User: The target is an acyl dehydratase from *Pseudonocardia*, possibly one domain of it.
Target sequence: MSDHPLVGDPLGPVGHRPDAVELFQYSAVLWNSHRIHYDADYTRDVAGHPAVVVPGPLQGTYLEQLLTGWARPGRLVELRYRNRASAYVDEELLAHGRVLEVGTDGRTVRCEVWLATADGRTTTTGEGTVELGWT
Starting binder, a 90-residue minibinder: DKKEELIKIFMKMRDFAKPIKKENGKNKAAFGFMKAKDLEKIRELLEELKKNDLDIEEFKEIFELLLPESDFYDADDDDDDYYYVIKDDD

Predicted starting complex, target first:
């Protein structure tokens, strides 16, 4: 966490490597019946992906964790994100960010964020705003 | 009795998820909009599910038993050109 964030300050990287168990648990909790997130045979044979696909909302939580972890004890005001490319089970996904703007109150910070594989494939991009905590 | 407990957990997840998905349905992404409190609930439910050491075959059996065919969706969660939003509570 930074007490005095500056434009250009990096966030992360923070790594994640979801396995097949985590992916089916996430399908269950979101009541998401799309089989590409938990069924390897369907994903390969019907959907044409090389492996089970990490769902967009799970990737979004990795960006949320980057922001809230950086801002601790602050809070997330808003995160907007979109999927850019598929991410697959057991891939290492690195959450990154950079401060874009610091409000005049010095508390409200807008950041760009993205999730990428270790070899540089960007799977998710977004923009988040946090409010730094005052304790 | 373990199977009954698992069914109860899955029903909690369904009851959590279905209203959110209905609210979001016009935006084509089932979880295209969530509040920070929804993330906290997701984490609670995941912790509860993880205590049961479910394998993929048990998951499939229970999940698909509880899905009516009309709620089985594949394409509505596609990733193209959809924005997702997580926003602080009111």
């Amino acid at each position: 966490m930074s007490d005095h964030p500056l434009v250009g300050d990096p966030l992360g990287p923070v790594g994640h490597r979801p396995d097949a168990v985590e992916l089916f648990q996430y399908s269950a909790v979101l009541w998401n019946s799309h089989r590409i997130h938990y069924d390897a045979d369907y994903t390969r044979d019907v959907a044409g992906h090389p492996a089970v696909v990490v769902p967009g909302p799970l990737q979004g939580t990795y960006l949320e964790q980057l922001l809230t972890g950086w801002a601790r004890p602050g809070r997330l005001v808003e995160l907007r994100y979109r999927n850019r490319a598929s991410a697959y089970v057991d891939e290492e996904l690195l959450a990154h960010g950079r401060v874009l703007e610091v409000g005049t109150d010095g508390r409200t910070v807008r950041c760009e964020v993205w999730l990428a594989t270790a070899d540089g494939r960007t799977t998710t991009t977004g923009e988040g705003t946090v409010e730094l905590g005052w304790t | 009795d373990k199977k009954e407990e698992l069914i109860k957990i899955f029903m909690k997840m369904r009851d959590f998820a279905k209203p959110i998905k209905k609210e979001n349905g016009k935006n084509k992404a089932a979880f295209g909009f969530m509040k920070a409190k929804d993330l906290e609930k997701i984490r609670e439910l995941l912790e509860e599910l993880k205590k049961n050491d479910l394998d993929i075959e048990e998951f499939k059996e229970i999940f698909e038993l509880l899905l009516p065919e009309s709620d089985f969706y594949d394409a509505d969660d596609d990733d193209d050109d959809y924005y997702y939003v997580i926003k602080d509570d009111d």
The structures and the binding outcomes are all computed; nothing here was measured in a lab.

Round one makes four substitutions in the binder: K50E, E64L, L67V and Y83F. Lys50, on helix 2, only grazes the target's Gln25. Glu64, on helix 3, hydrogen-bonds to the target's Tyr38. Leu67, in the loop after it, sits against Trp31 and Ser33, and Tyr83, in a later loop, lies on Arg82. Assess whether the set damages binding to the target.

Model: It doesn't; predicted binding is stable, and the parent stays as it was. Glu50 touches nothing steadily. Leu64 gives up the hydrogen bond but rests on Tyr38, Val67 keeps Trp31 and loses Ser33, and Phe83 still covers Arg82. Phe83 differs from tyrosine only by a hydroxyl, which probably explains why its contact survives.

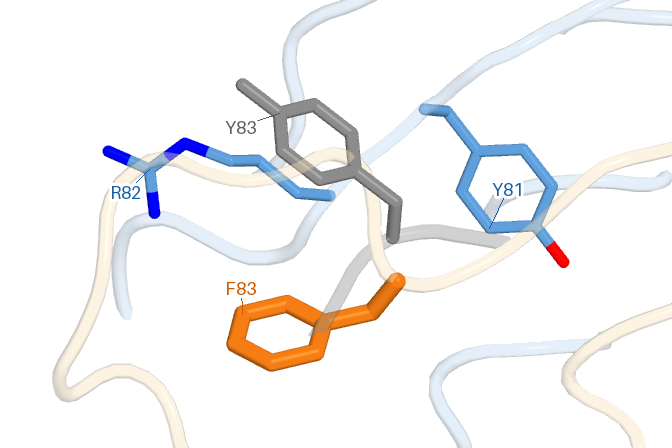
Y83F beside the target's Tyr81 and Arg82, with the old side chain in gray, the new one in orange and the target in blue. In every panel, a dashed line is a polar contact in that particular model; the text counts only contacts that most of the models share.

User: Round two goes back to the parent and tries M13Q, R14E, L45A and Y82D. On helix 1, Met13 packs against the target's Ala28 and Val29, and Arg14 against Trp31. Leu45, on helix 2, also meets Val29. Tyr82, in the loop before the final strand, brushes Tyr81, Arg82 and Asn83. Gain, loss or neutral?

Model: Loss, and a large one by prediction. The parent is kept. The model no longer places this variant reliably on the target, so there are no new contacts to read. Met13 and Leu45 both face Val29, and a polar glutamine plus a much smaller alanine there probably weaken the greasy contact. The four substitutions can't be separated, though.

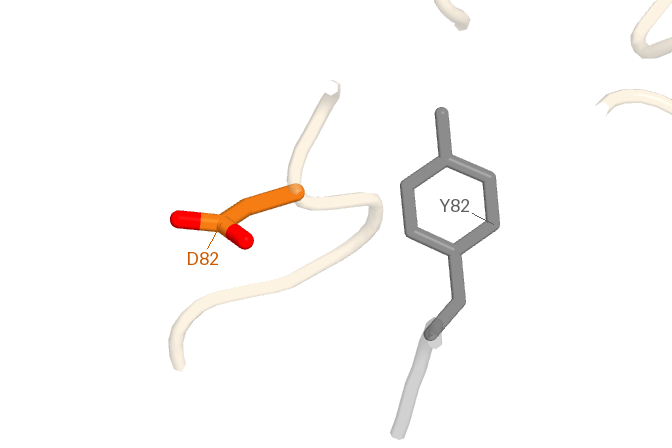
Y82D, with the variant laid onto the earlier design's pose and no target residue close enough to draw.

User: Round three substitutes two loop residues, D71E and D74P. In the parent, Asp71 has a marginal contact with the target's Ser33, and Asp74 a similar one with His34. Does the pair raise, lower or preserve binding?

Model: It preserves it, according to the prediction, so the parent doesn't change. Residue 71 now hydrogen-bonds to Ser33 through its backbone, and Pro74 packs on Ser33 and His34. Elsewhere, Val85 loses its contact with the target's Glu78. The extra loop contacts look helpful but bring no predicted benefit, perhaps because they sit at the edge of the interface.

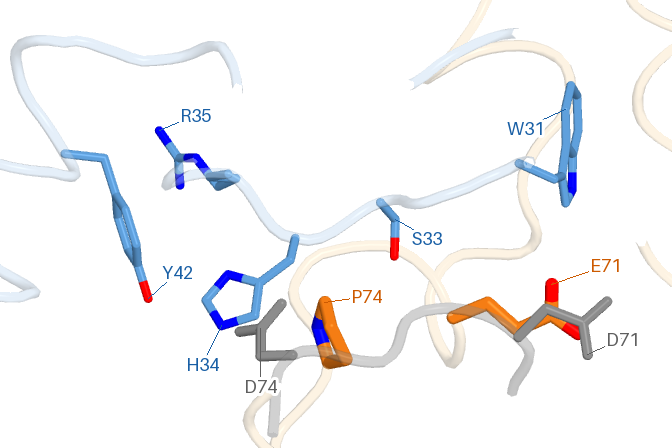
D71E and D74P near the target's Ser33 and His34, with Trp31, Arg35 and Tyr42 also drawn.

User: Round four combines M13F and K21V, both on helix 1. Met13 packs on the target's Ala28 and Val29, while the Lys21 side chain hydrogen-bonds to the backbone of Trp31. Does this damage binding?

Model: It does; binding is predicted to suffer, and the parent stays. Phe13 keeps Ala28 and Val29 and adds Trp31, but Val21 has no steady contact. Valine's side chain can't hydrogen-bond, so losing that link to Trp31 is a likely cost, though M13F may share the blame.

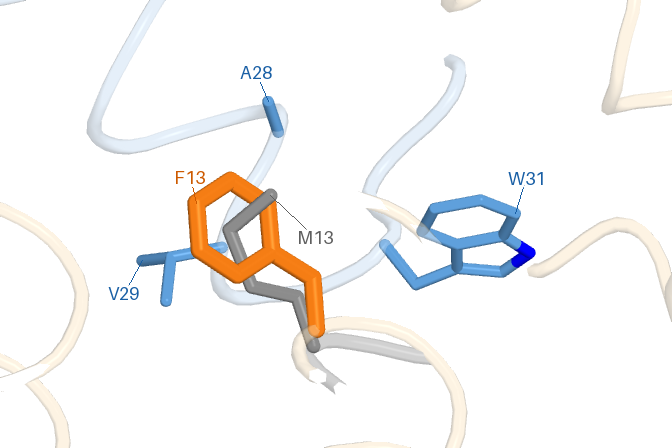
M13F against the target's Ala28, Val29 and Trp31.

User: Round five is R14V with K87N. Arg14, on helix 1, lies against the target's Trp31. Lys87, on the binder's final strand, lightly touches Val77 and Glu78. How would you label it: gain, loss or neutral?

Model: Loss, again a large one in the prediction, so the parent is unchanged. Yet Val14 still packs on Trp31, and Asn87 gains contacts: its side chain hydrogen-bonds to the backbone of Leu76, and its backbone pairs with that of Val77. A few helix 3 contacts with Phe24 and Tyr38 disappear, but the same ones went in round one at no predicted cost. The contacts don't explain this result.

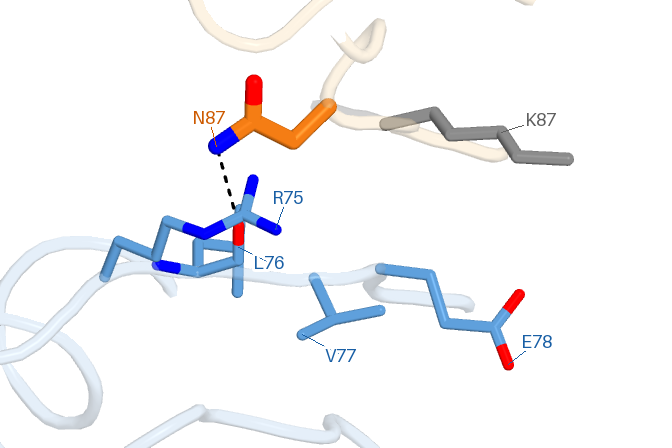
K87N on the binder's final strand, beside the target's Arg75, Leu76, Val77 and Glu78.

User: Round six has four: A17S, D55L, Y84S and I86H. Ala17, on helix 1, packs on the target's Leu30, and Asp55, in a loop, skims Phe24. On the final strand, Tyr84 covers Pro57 and Tyr81, and Ile86 sits among Leu76, Leu79 and Tyr81. Both strand residues also pair backbone to backbone with the target, at Tyr81 and Leu79. Consider the set: does it raise, lower or preserve binding?

Model: It lowers it, by a wide margin in the prediction, and the parent is kept. The binder's placement becomes unreliable, so the new contacts can't be described. A likely factor is the strand, where small, polar serine and polar histidine replace side chains that rest on a largely hydrophobic patch. A17S and D55L could also contribute.

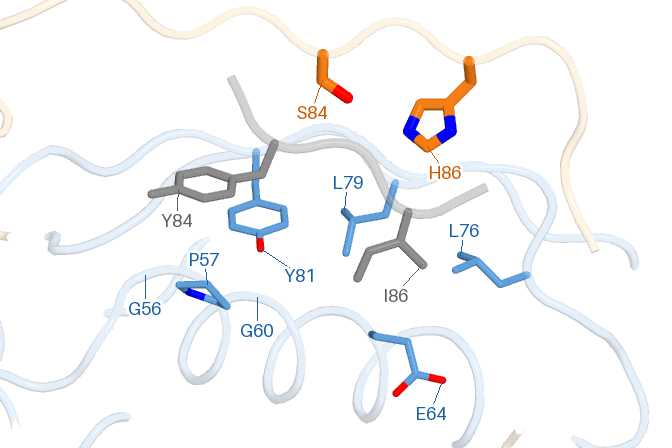
Y84S and I86H laid onto the earlier design's pose, near the target's Pro57, Leu76, Leu79 and Tyr81.

User: Round seven keeps to hydrophobic replacements, L66I and Y84M. Leu66, on helix 3, packs on the target's Trp31. Tyr84 is the strand residue over Pro57 and Tyr81. Does this damage binding?

Model: It does; predicted binding suffers badly, and the parent stays. Once more the model can't settle on a reliable placement. Methionine is hydrophobic but has no aromatic ring, which may matter beside Pro57 and Tyr81. L66I was made at the same time, so the loss can't be pinned on either one.

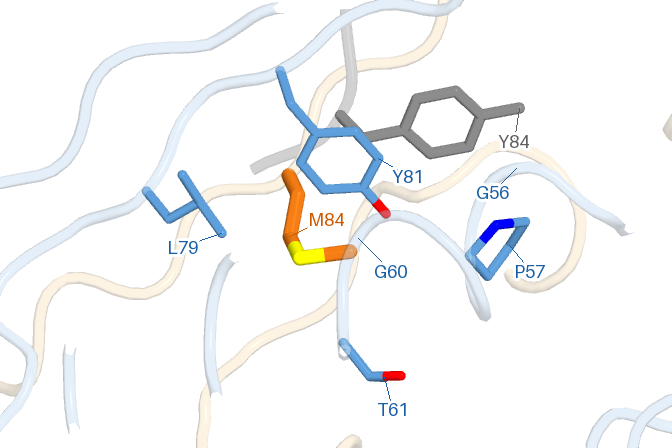
Y84M laid onto the earlier design's pose, near the target's Pro57 and Tyr81.

User: Round eight works in the loop before the final strand, with D80L and Y83E. Asp80 has no steady contact with the target. Tyr83 lies on Arg82. Gain, loss or neutral?

Model: Gain, by prediction, so D80L and Y83E are carried forward into a new parent. Leu80 packs on the target's Asn83, Arg84 and Ala85. Glu83 touches Arg80 and Arg82 and forms a salt bridge with Arg80. A negative charge suits this arginine-rich edge, which is a plausible reason for the gain. The two substitutions came together, so neither can claim it alone.

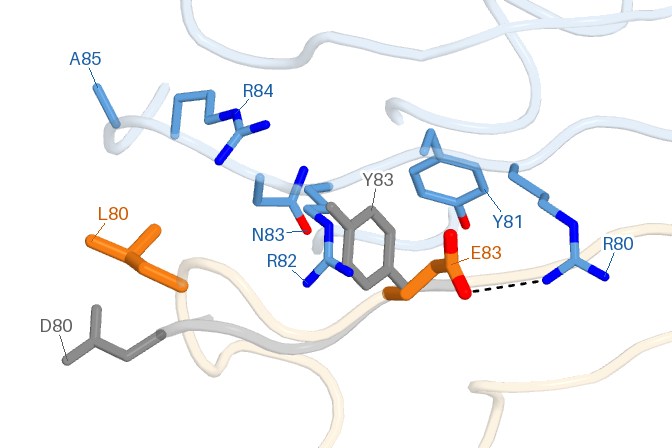
D80L and Y83E along the target's edge, from Arg80 and Arg82 to Asn83, Arg84 and Ala85.

User: Round nine starts from that new parent and adds M13V and D81G. Met13 still packs on Ala28 and Val29. Asp81 now has two backbone hydrogen bonds, to the target's Arg82 and Asn83, and a salt bridge with Arg84. Does the pair raise, lower or preserve binding?

Model: It lowers it in the prediction, so the parent is unchanged. Val13 touches Val29 and Trp31 but not Ala28. Gly81 keeps both backbone hydrogen bonds, but with no side chain it can't form the salt bridge. That lost charge pairing may be part of the cost. Lys21 also loses contacts with Leu30 and Trp31, and the smaller Val13 may matter too.

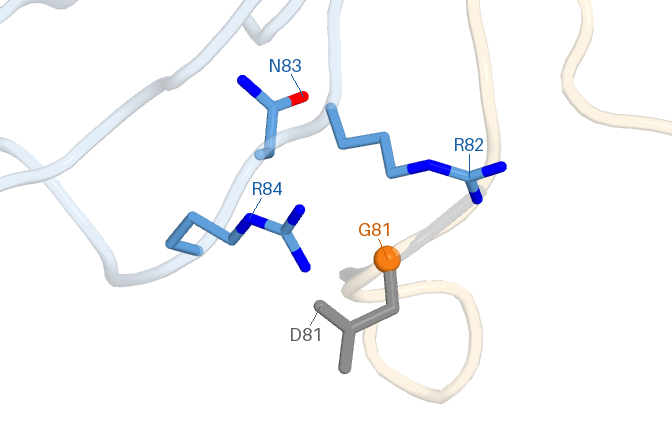
D81G beside the target's Arg82, Asn83 and Arg84.

User: Round ten is R14L and I56L. Arg14 packs on the target's Trp31. Ile56, near the start of helix 3, packs on Phe24 and Tyr38. Assess whether this damages binding.

Model: It does; binding is predicted to weaken, and the parent stays. Leu14 remains on Trp31, while Leu56 keeps Phe24 and swaps Tyr38 for Val21. Some neighboring contacts go and others appear. Nothing in that exchange clearly accounts for the loss.

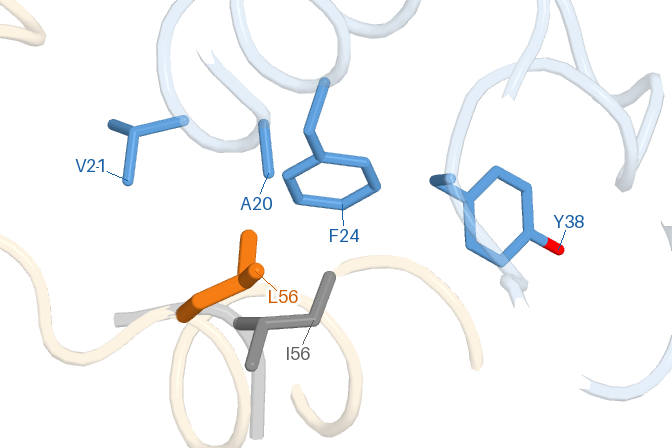
I56L near the target's Val21, Phe24 and Tyr38, with Ala20 also drawn.

User: Round eleven brings R14L back, with F16E, A75S and D81N. Phe16, on helix 1, grazes the target's Val29, and Ala75, in a loop, grazes His34. Asp81 has its two backbone hydrogen bonds and the salt bridge with Arg84. What label fits: gain, loss or neutral?

Model: Loss, a large one as predicted, and the parent is kept. The binder has no dependable placement, so its contacts can't be compared. F16E puts a charge where an aromatic ring sat near Val29, which may well hurt. D81N also removes the charge that paired with Arg84, and the round can't tell these effects apart.

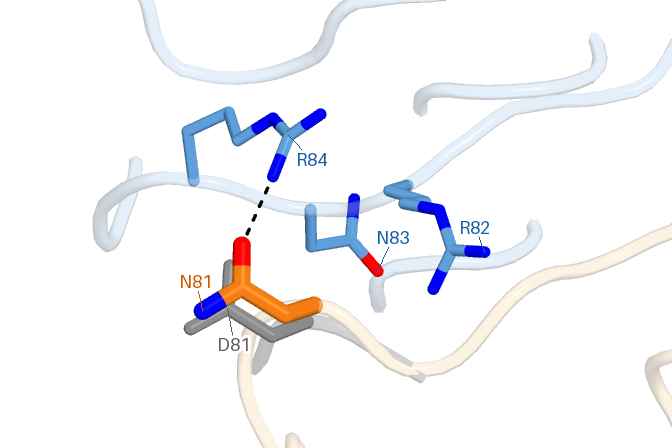
D81N beside the target's Arg82, Asn83 and Arg84.

User: Round twelve makes four substitutions: F31K, D74L, E83D and Y84I. Phe31, in the loop between helices 1 and 2, packs on the target's Leu30. Asp74 barely meets His34. Glu83 has its salt bridge with Arg80, and Tyr84 covers Pro57 and Tyr81. Does the set raise, lower or preserve binding?

Model: It lowers it, and the predicted drop is large. The parent stays. Lys31 and Leu74 make no steady contact. Asp83 does well on paper, with salt bridges to both Arg80 and Arg82. Ile84 keeps its backbone pairing and Tyr81 but loses Pro57. Putting a charged lysine where Phe31 met Leu30 is one likely cost. Lys21 also loses its hydrogen bonds to the target, so the cause remains shared.

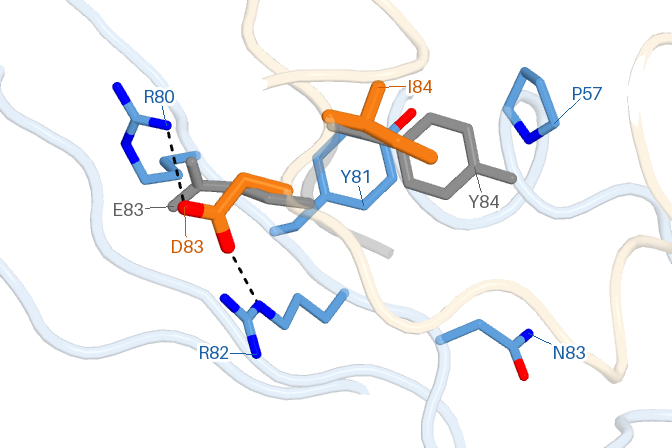
E83D and Y84I near the target's Pro57, Arg80, Tyr81 and Arg82, with Asn83 also drawn.

User: Round thirteen tries F63Y, E64K, L66V and I86D. On helix 3, Phe63 packs on the target's Trp31, Asn32, Ser33 and Tyr38, Glu64 hydrogen-bonds to Tyr38, and Leu66 packs on Trp31. Ile86 is the strand residue among Leu76, Leu79 and Tyr81. Does this damage binding?

Model: It does; the model predicts a severe loss, and the parent is unchanged. The placement is unreliable again, leaving no contacts to interpret. I86D is a strong suspect, since a charged aspartate is a poor match for Leu76 and Leu79. The helix 3 substitutions can't be cleared, however.

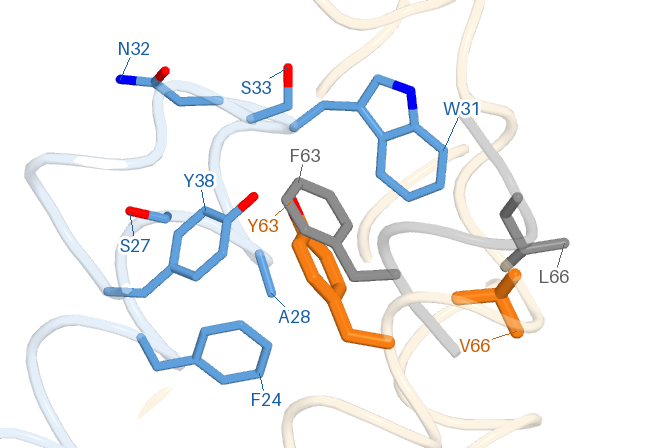
F63Y and L66V laid onto the earlier design's pose, near the target's Ala28, Trp31 and Tyr38.

User: Round fourteen substitutes A36V, L39Q, R43Y and F59Q. Ala36, on helix 2, has no steady contact. On the same helix, Leu39 packs on the target's Glu64, and Arg43 forms a salt bridge with it. Phe59, on helix 3, packs on Phe24, Ala28 and Tyr38. Gain, loss or neutral?

Model: Gain, as predicted, so all four are carried forward into a new parent. Val36 reaches Leu76. Gln39 hydrogen-bonds to Thr61 while staying on Glu64. Tyr43 packs on Thr61, Glu64 and Gln65 and hydrogen-bonds to the last two. Gln59 keeps Phe24 and hydrogen-bonds to Gln25. These polar side chains suit a polar stretch of the target, which probably helps even though the salt bridge to Glu64 is gone. The credit belongs to the group.

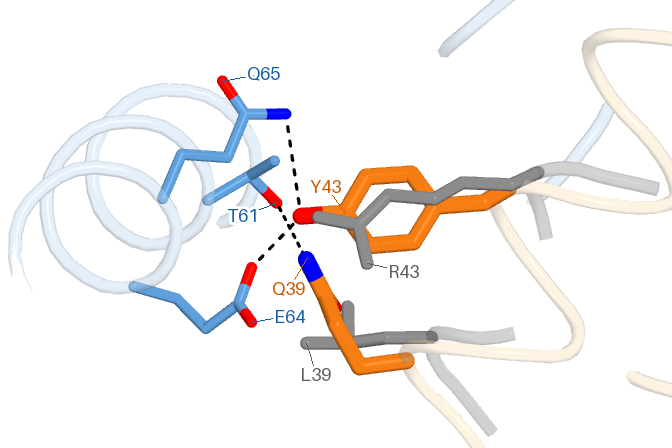
L39Q and R43Y facing the target's Thr61, Glu64 and Gln65.

User: Round fifteen, from this newer parent, is K21R, L49Y, Q59L and D81R. Lys21 hydrogen-bonds to the backbones of Leu30 and Trp31. Leu49, on helix 2, packs on Gln25, and Gln59 has its new hydrogen bond there. Asp81 holds its backbone hydrogen bonds to Arg82 and Asn83. Does the set raise, lower or preserve binding?

Model: It lowers it, with a large predicted loss, and the parent stays. Arg21 keeps Leu30 but not Trp31. Tyr49 adds Phe24, and Leu59 loses the hydrogen bond to Gln25. Arg81 loses its pairing with Asn83. It also puts a positive charge near the target's Arg82 and Arg84, and that repulsion may contribute. No single substitution can be blamed.

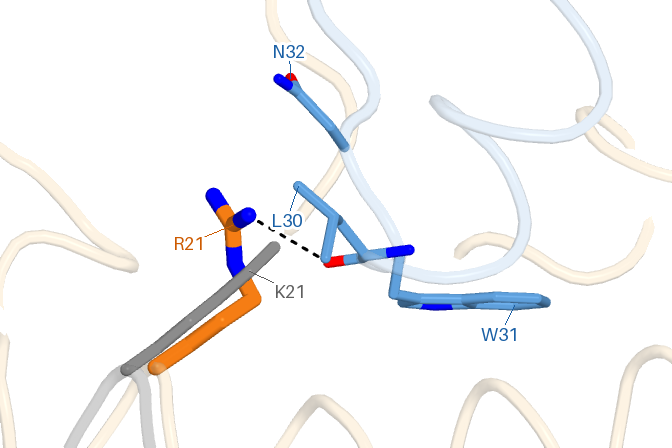
K21R near the target's Leu30 and Trp31, with Asn32 also drawn.

User: Round sixteen is R14T, D77P, D81E and D88S. Arg14 packs on Trp31, and Asp77, in a loop, has no steady contact. Asp81 has its two backbone hydrogen bonds. Asp88, on the final strand, forms a salt bridge with the target's Arg75 and pairs through its backbone with Val77. Does this damage binding?

Model: It does; binding is predicted to suffer, and the parent is kept. Thr14 stays on Trp31, and Pro77 gains Ile36 and Val53. Ser88 trades the salt bridge for a hydrogen bond to Arg75 and keeps its strand pairing. Glu81, though, only brushes Arg82, and Lys21 loses both its hydrogen bonds to the target. Those losses may explain the result, but the round doesn't isolate them.

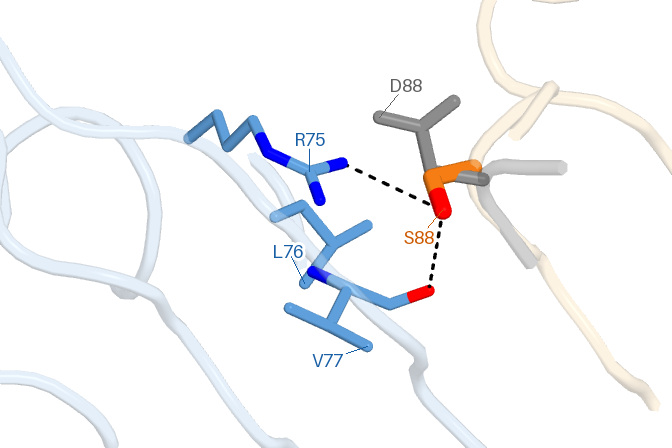
D88S beside the target's Arg75, Leu76 and Val77.

User: Round seventeen combines M13A, R14E, I56L and D88A. Met13 now packs on Ala28, Val29 and Trp31, Arg14 on Trp31, and Ile56 on Val21 and Phe24. Asp88 has its salt bridge and strand pairing. Gain, loss or neutral?

Model: Neutral in the prediction, so the parent doesn't change. Ala13 keeps only Val29, and Glu14 still rests on Trp31. Leu56 adds Ala20 to its contacts. Ala88 can't form the salt bridge but keeps its backbone pairing with Val77, which may be enough to hold the strand's end in place. I56L was also in round ten's loss, so that substitution isn't harmful in every setting.

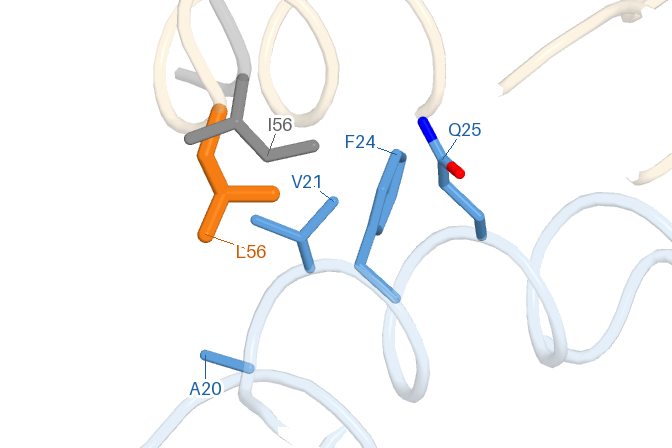
I56L near the target's Ala20, Val21 and Phe24, with Gln25 also drawn.

User: Round eighteen has E64L, D77F, V85I and D88E. Glu64 hydrogen-bonds to Tyr38 and packs on it. Asp77 has no steady contact. Val85, on the final strand, packs on the target's Arg80, and Asp88 has its salt bridge with Arg75. Does the set raise, lower or preserve binding?

Model: It preserves it, by prediction, and the parent stays. Leu64 loses the hydrogen bond but remains on Tyr38, as in round one. Phe77 finds no steady partner, and Ile85 stays on Arg80. Glu88 keeps both the salt bridge and the strand pairing, as expected when the charge is unchanged.

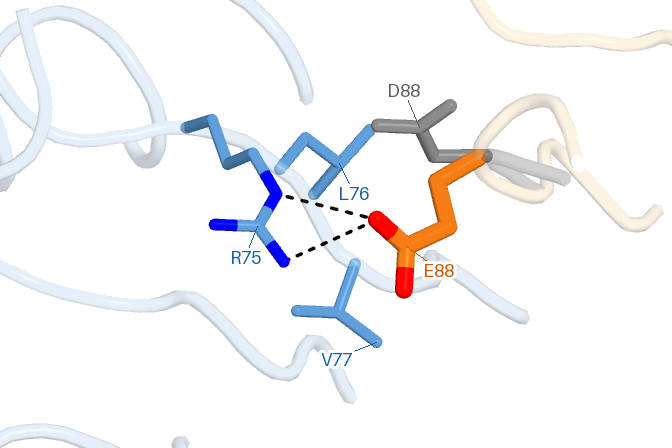
D88E beside the target's Arg75, Leu76 and Val77.

User: Which design comes out ahead, and what does this target want from a binder?

Model: The best is the parent from round fourteen, which carries D80L, Y83E, A36V, L39Q, R43Y and F59Q. It is predicted to bind far better than the starting design.
Final design: DKKEELIKIFMKMRDFAKPIKKENGKNKAAFGFMKVKDQEKIYELLEELKKNDLDIEEQKEIFELLLPESDFYDADDDDLDYEYVIKDDD

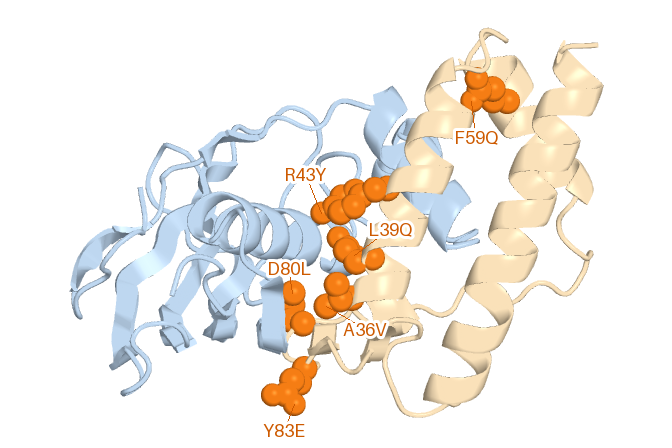
The whole final complex, with the target in pale blue, the binder in pale orange and the side chains that differ from the start as orange spheres.

The predictions favor a binder that meets three kinds of surface.

The first is hydrophobic, around the target's Phe24, Ala28, Val29, Leu30 and Trp31. Binder positions 13, 17, 31, 42, 45, 46, 63 and 66 face it, mostly with hydrophobic side chains. Polar or charged replacements at 13, 16 and 31 appeared only in large losses, always alongside other substitutions. Lys21 adds hydrogen bonds to the backbone here, and both of its replacements came in losing sets. Position 14 gives no clear rule, because its variants kept Trp31 whenever the contacts could be read, yet their outcomes differed.

The second is the polar stretch of Thr61, Glu64 and Gln65, with Gln25 nearby. Tyrosine at 43 and glutamine at 39 and 59 suit it, as a group.

The third is the exposed strand and its arginine-rich edge. The predictions favor tyrosine at 84 and isoleucine at 86. Serine, methionine and isoleucine at 84, and histidine and aspartate at 86, all fell in sets with large losses. Next to them, leucine at 80 and glutamate at 83 arrived together with a gain. Aspartate at 81 is worth keeping, since all four of its replacements came in losing sets.

Some positions look more forgiving. Leucine at 64 was neutral in both of its sets, and position 88 accepted alanine or glutamate in neutral sets.

What to avoid is polar or charged side chains against the hydrophobic patches, and positive charge beside the target's arginines. Extra contacts alone are a poor guide, as round five shows. Most of these lessons come from grouped substitutions, so testing them one at a time would make them firmer.